Mutating a Minibinder Against a FeoA-like Protein

The target was a bacterial ferrous iron transporter FeoA-like domain-containing protein.

Target sequence: MDSILLTPNVECIIESLKGNDQITQRLVQMGVLPGSRLHVVRVGPMGKTVEVIIDHSESIALRSTELKVLNCKVTALPLIAVKSTKKHYRIRNFLGGWGFIQKMQSRGLFISDIIRLKERDGYELISKDHRVVRIGRGEAEKIIVEPVNE

Starting minibinder sequence: DTVAFRARLRDPATGRLLLRVRSTKPAPGEGVLLPPQQIPIPGSPRVATVVAKLFRRSDDRYRLRAYIFAPGFPDLNGRTYDQPLRERRQ

Here is the predicted structure of the unmutated complex.
């Protein structure tokens, strides 16, 4: 879970803070509280700092050590960060211009579709129509999905 | 002039006043971090600090999320609250 927040475009809801009192107090004083929404904007060199948006406010920078104290429920992530081949995900949006969107649609991938990863074949998806759709790593970075609660 | 929103946060289980909210109004969909306030710790000369963020939904509805910082008091330290608030005049 800690490594998931080192991926741009991951979103989560903070459920709790589990750090020592000093780290927790600093996070709370920056407005990082249980219930806050966190969106990862970019990751700094060597993954030591992460630019995040908390609760749709201005971006702030957090250290990776500070991120480790967050107990988060992931609410959205790029497909490249999905590791389960058993869970289903809903396509929330595509990150790209019209040409990328049309390319995904021509392969049968649409916003709101339910998909899952095929077992250990990298970025092969099983769509709602049981078709296997192969996508590249760069494409997987641009497909944002949300977990499906069954 | 400098205060556009006033309310109170109470512990729903005990009715205890935890925080007096005096704040500028955030933009819809945003939150504002409130100044820390102190509350007494039962049975101790020490105080706890309540830190809260006032969120504005898409209309006149507000929610308050609060965290109690009370190191050395595990029953109180780290308690969280998430409640709807309505504006009130002090």

All structures and binding outcomes here are predictions from modeled interfaces, not measurements.

The starting design served as the template for the first candidate, which carried F55→Y, Y67→K and N77→L. Binder F55 had rested against target D55, Y67 against target T24, V28 and P34, and loop residue N77 had grazed target D21. The candidate was predicted to bind far worse and had no reliable pose. Replacing an aromatic ring with a charge beside valine and proline was a plausible cause, though no mutation was isolated.

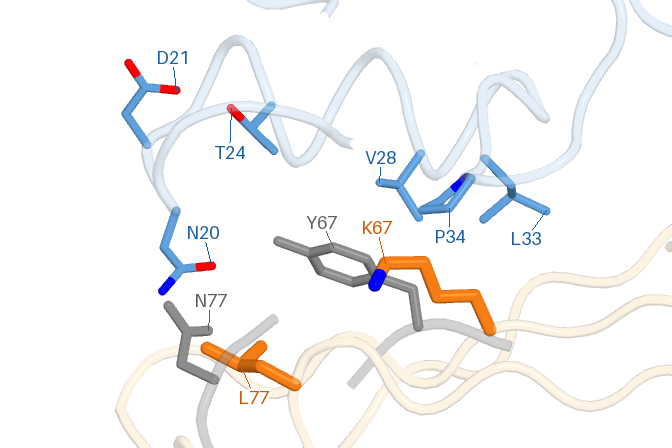
Y67→K and N77→L near target D21, T24, V28 and P34, with old side chains in gray, new ones in orange and target residues in blue. Here and below, any dashes link polar atoms that lie close in one sampled model; only those that persist from model to model count as bonds in the text.

The next candidate combined E30→N, K53→Y and F69→T. Binder E30 had skimmed target D55 and H56, and F69 had touched target Q25. K53, on strand 5, had hydrogen-bonded to the backbone of target G31, packed against target G31 and L33, and formed a salt bridge with target D55. This candidate ranked far lower, and its placement was uncertain. Tyrosine could not supply the salt bridge, which may explain part of the loss.

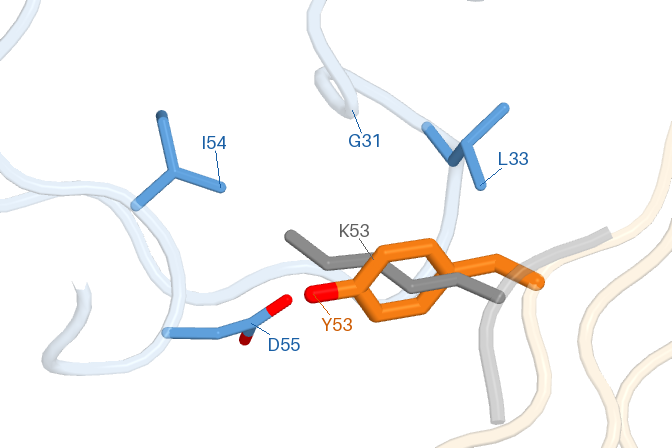
K53→Y beside target G31, L33, I54 and D55.

E30→T, L33→E and K53→E followed, changing the binder's glancing contact with target D55 and H56, a strand 3 leucine lying on target G31, and the bridging lysine. The result was expected to be a much weaker binder, with no dependable pose. Glutamate at 53 would probably repel the aspartate that lysine had attracted, although the other mutations may have contributed.

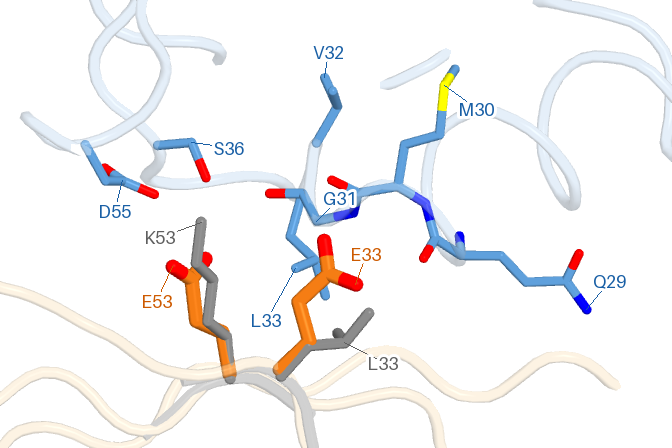
L33→E and K53→E laid onto the template's pose, near target G31, L33 and D55.

K53→T alone replaced the binder side chain that spanned target G31, L33 and D55. The candidate was predicted to bind far worse and could not be placed with confidence. This position therefore mattered in its own right, presumably because short, neutral threonine had neither lysine's reach nor its charge.

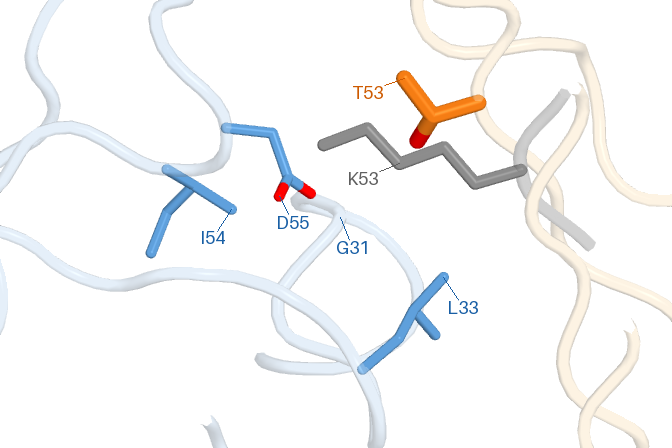
K53→T with target G31, L33, I54 and D55.

Y67→F removed the hydroxyl from the strand 6 ring that covered target T24, V28 and P34. The candidate ranked lower and lacked a trustworthy pose. No hydrogen bond had been seen for the tyrosine, so the contacts did not explain this preference.

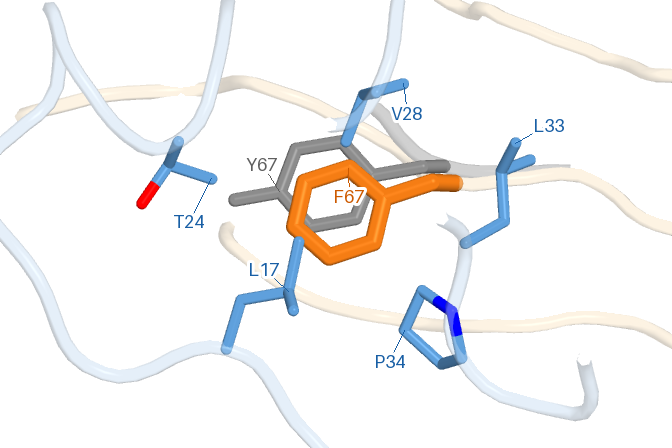
Y67→F near target T24, V28, L33 and P34.

L33→I exchanged the binder leucine on target G31 for its isomer. A weaker binder was expected, and the pose was unresolved. Glycine leaves its backbone exposed to close packing, and a side chain branching nearer its own backbone may have fitted that surface less well.

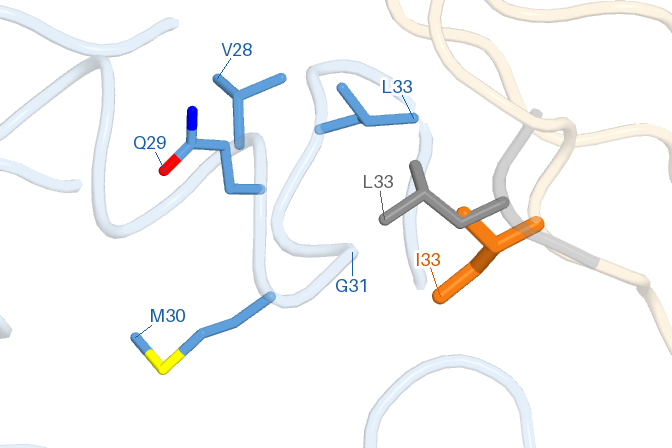
L33→I facing target V28 through G31 and L33.

L33→R put a long, charged side chain at the same contact with target G31. This candidate was predicted to bind worse, again without a settled pose. Arginine probably suited the close, uncharged contact less well than leucine did.

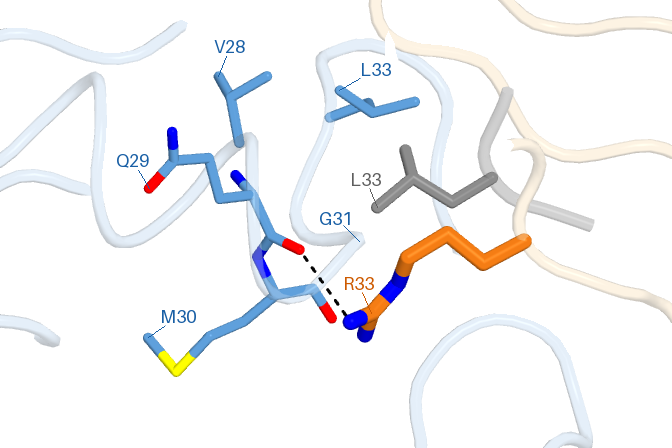
L33→R facing target V28 through G31 and L33.

Another candidate joined L33→Y, F55→G and R65→H, at binder positions that had packed against target G31, D55 and G35, respectively. It ranked far lower, and no convincing complex emerged. Added bulk at 33, a strand loosened by glycine and a shorter reach at 65 were all possible causes.

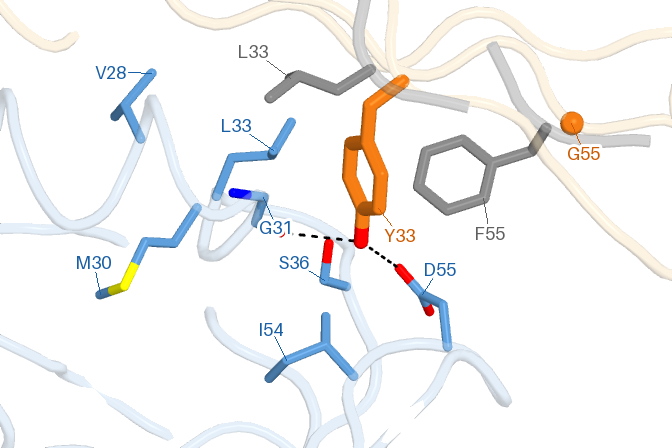
L33→Y and F55→G near target G31, L33, S36 and D55.

L33→N, P71→R and T80→V came next. Binder L33 had lain on target G31, loop residue P71 had brushed target D21, and T80, on strand 7, had rested on target P34. The candidate was expected to be a weaker binder, with its position in doubt. A polar replacement for leucine could account for this, but the three effects were not separated.

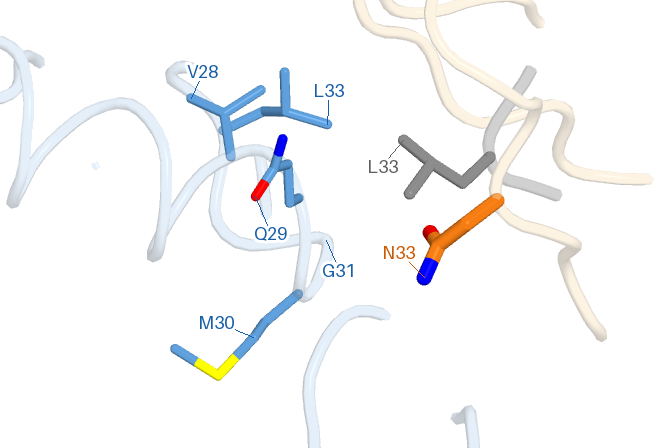
L33→N alongside target V28 through G31 and L33.

L33→F, K53→L and Y67→L altered the binder's packing on target G31, its salt bridge to target D55 and its cover over target T24, V28 and P34. The prediction was for far worse binding, with no reliable pose. All three replacements were hydrophobic, and nonpolar surface apparently could not stand in for the original shapes and the lysine's polar bonds.

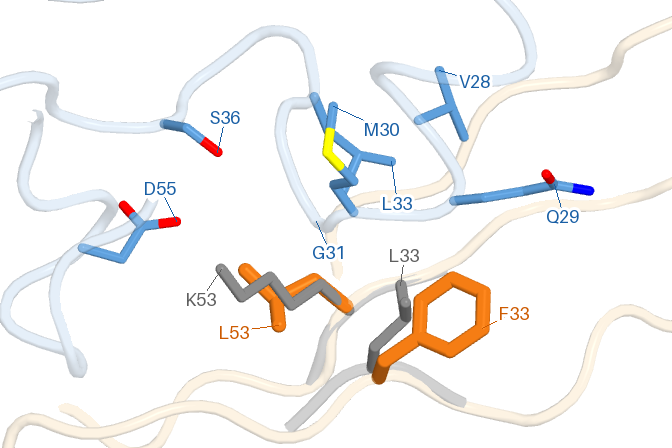
K53→L and L33→F laid onto the template's pose, near target G31, L33 and D55.

V51→I lengthened a strand 5 side chain that touched V28 in a target helix. The candidate was predicted to bind better and became the template. Isoleucine still packed against V28, so the extra carbon probably filled the existing hydrophobic contact more fully while keeping the branched shape that strands favor.

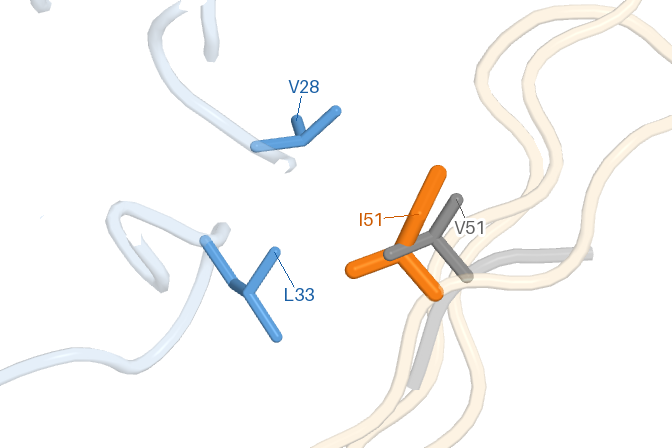
V51→I beside target V28 and L33.

G31→K added a side chain at a binder strand 3 position that had made no lasting contact with the target. The candidate ranked far lower and had no credible pose. Although target D55 lay nearby, a complementary charge was not enough; lysine may have been too long or too close to binder K53.

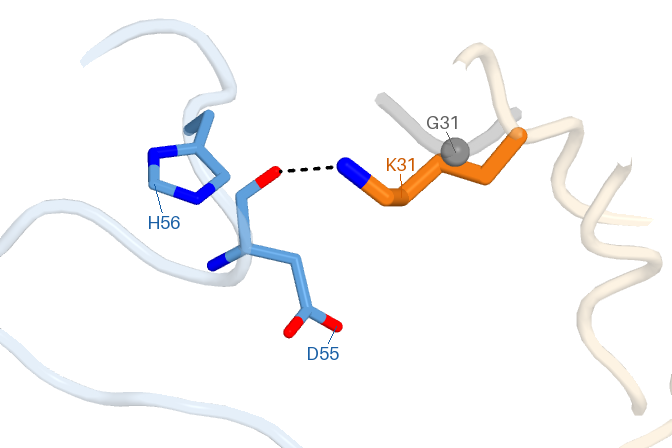
G31→K near target D55 and H56.

G31→V, A52→V and F69→L were then combined. Binder G31 and A52 had had no consistent target partners, while F69 in this template lay against target D21, T24 and Q25. The candidate was expected to be a stronger binder, and all three mutations entered the template. V31 packed against target D55, V52 made no steady contact, and L69 met target Q25, V28 and Q29. Binder I51 also reached target Q29, and R65 and Y67 reached target L33, while Y67 left target T24 and P71 left target D21. Packing thus shifted along the helix toward V28 and Q29. That shift, or the two valines steadying their strands, may have helped, but no single mutation could be credited.

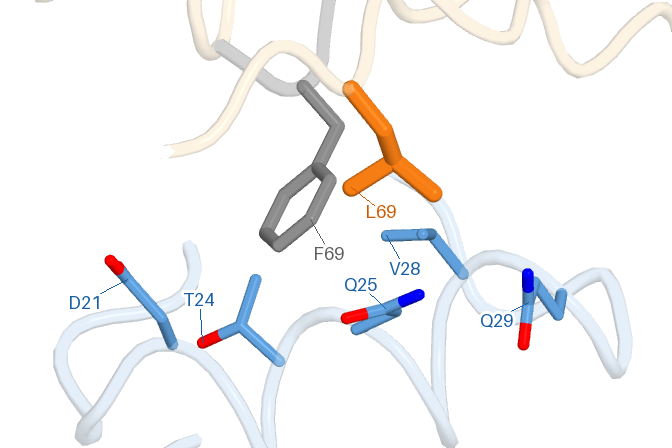
F69→L along target D21, T24, Q25, V28 and Q29.

R57→L changed a binder loop residue with no regular target contact. The candidate ranked about the same, and the template was retained. Leucine also stayed clear of the target, which likely explained the indifference, although binder R65 lost its packing on target L33.

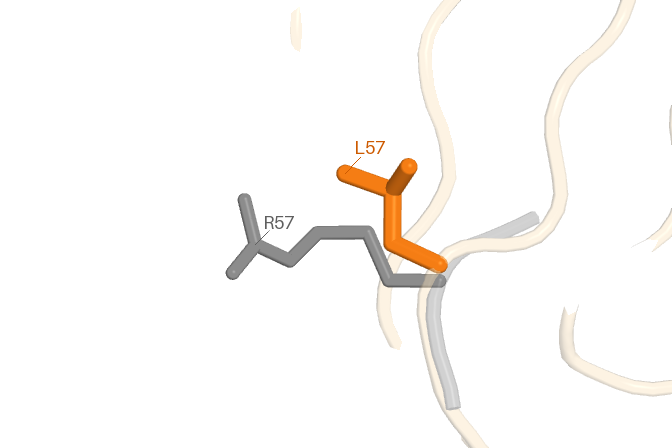
R57→L, with no target residue close enough to be drawn.

The following candidate carried F55→E, R57→L and R61→D. Binder F55 had packed against target D55, whereas neither arginine had engaged the target steadily. It was predicted to bind better and became the template, with all three mutations. E55 formed a salt bridge with target R37, while L57 and D61 remained out of contact. Binder R65 gave up target L33 but gained hydrogen bonds to target S36 and the backbone of P34, and binder R63 came near the like charge of target R37. Since R57→L alone had made little difference, the salt bridge and hydrogen bonds were the likeliest explanation, though D61 could have contributed.

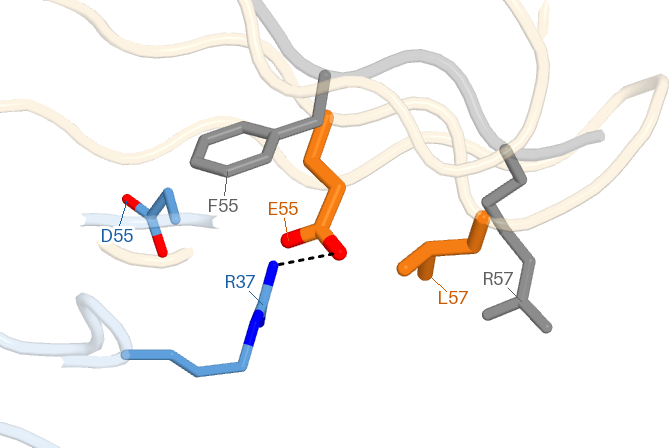
F55→E and R57→L, with target R37 and D55.

E55→G, R63→K and R65→Q were tried together. Binder E55 had paired with target R37, and R63 had sat near that same arginine. R65 had packed on target G35, hydrogen-bonded to target S36 and the backbones of P34 and G35, and formed a salt bridge with target D55. A much weaker binder was expected, and no pose could be trusted. Removing the charges at both 55 and 65 probably dismantled this polar network, while lysine left the like charge at 63 in place.

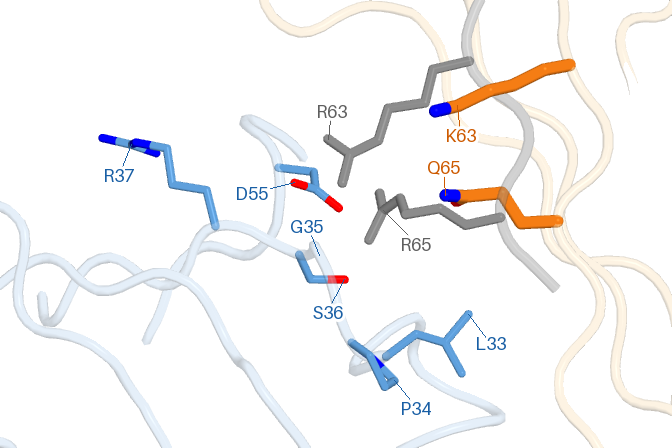
R65→Q and R63→K near target L33 through R37 and D55.

R65→I alone replaced the strand 6 arginine bonded to target P34, G35, S36 and D55. The candidate ranked lower. Isoleucine packed against target L33 and G35; binder I51 also reached target L33, and K53 and R63 gained hydrogen bonds to target S36 and the G35 backbone, respectively. These gains apparently did not repay the loss of arginine's hydrogen bonds and salt bridge.

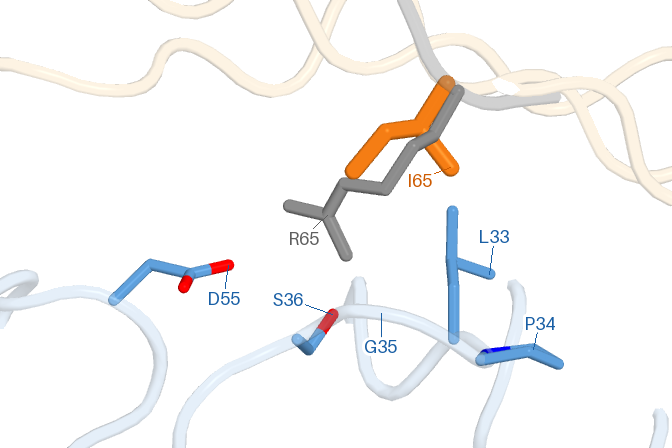
R65→I beside target L33 through S36 and D55.

L33→A, Y67→M and P71→I changed binder residues that had lain on target G31, covered target V28, L33 and P34, and just reached target Q25, respectively. The candidate was predicted to bind worse. A33 had no steady contact, M67 kept target V28 and P34 but lost L33, and I71 packed against target Q25. Binder R65 also lost its hydrogen bond to the target G35 backbone. The new loop contact seemed insufficient to offset thinner central packing, though the mutations were not isolated.

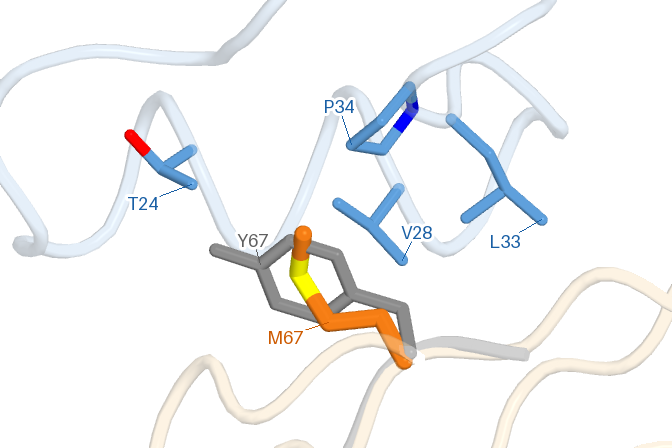
Y67→M near target T24, V28, L33 and P34.

The best design was therefore the template carrying G31→V, V51→I, A52→V, F55→E, R57→L, R61→D and F69→L. It ranked far higher than the starting design, and its interface was modeled with confidence.

Final minibinder sequence: DTVAFRARLRDPATGRLLLRVRSTKPAPGEVVLLPPQQIPIPGSPRVATVIVKLERLSDDDYRLRAYILAPGFPDLNGRTYDQPLRERRQ

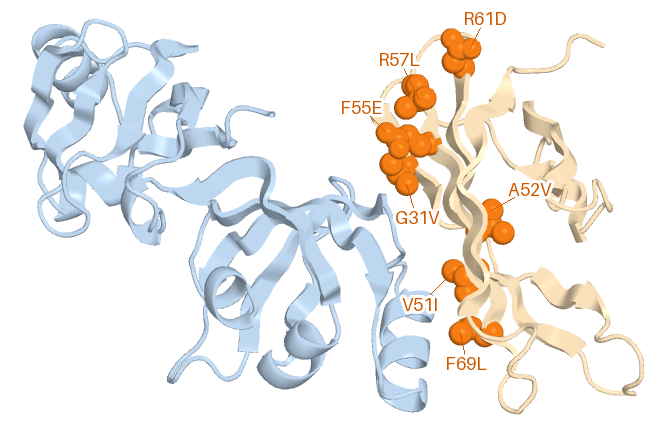
The whole final complex, with the target in pale blue, the binder in pale orange and side chains that differ from the start as orange spheres.

Against this target, the predictions favored a binder sheet offering fitted nonpolar packing beside a polar network. Isoleucine at binder position 51 and leucine at 69 covered the target helix around V28 and Q29, tyrosine at 67 spanned target V28, L33 and P34, and T80 also rested on P34. Leucine at 33 suited target G31, and compact valine at 31 lay against target D55. The polar side called for lysine at 53 and arginine at 65, each combining backbone hydrogen bonds with a salt bridge to target D55, and the best design added glutamate at 55 opposite target R37.

The predictions disfavored replacing binder K53 or R65, placing lysine at 31, and even conservative substitutions for binder L33 or Y67. Every candidate with glycine at 55 also ranked far lower, though always in company with other mutations.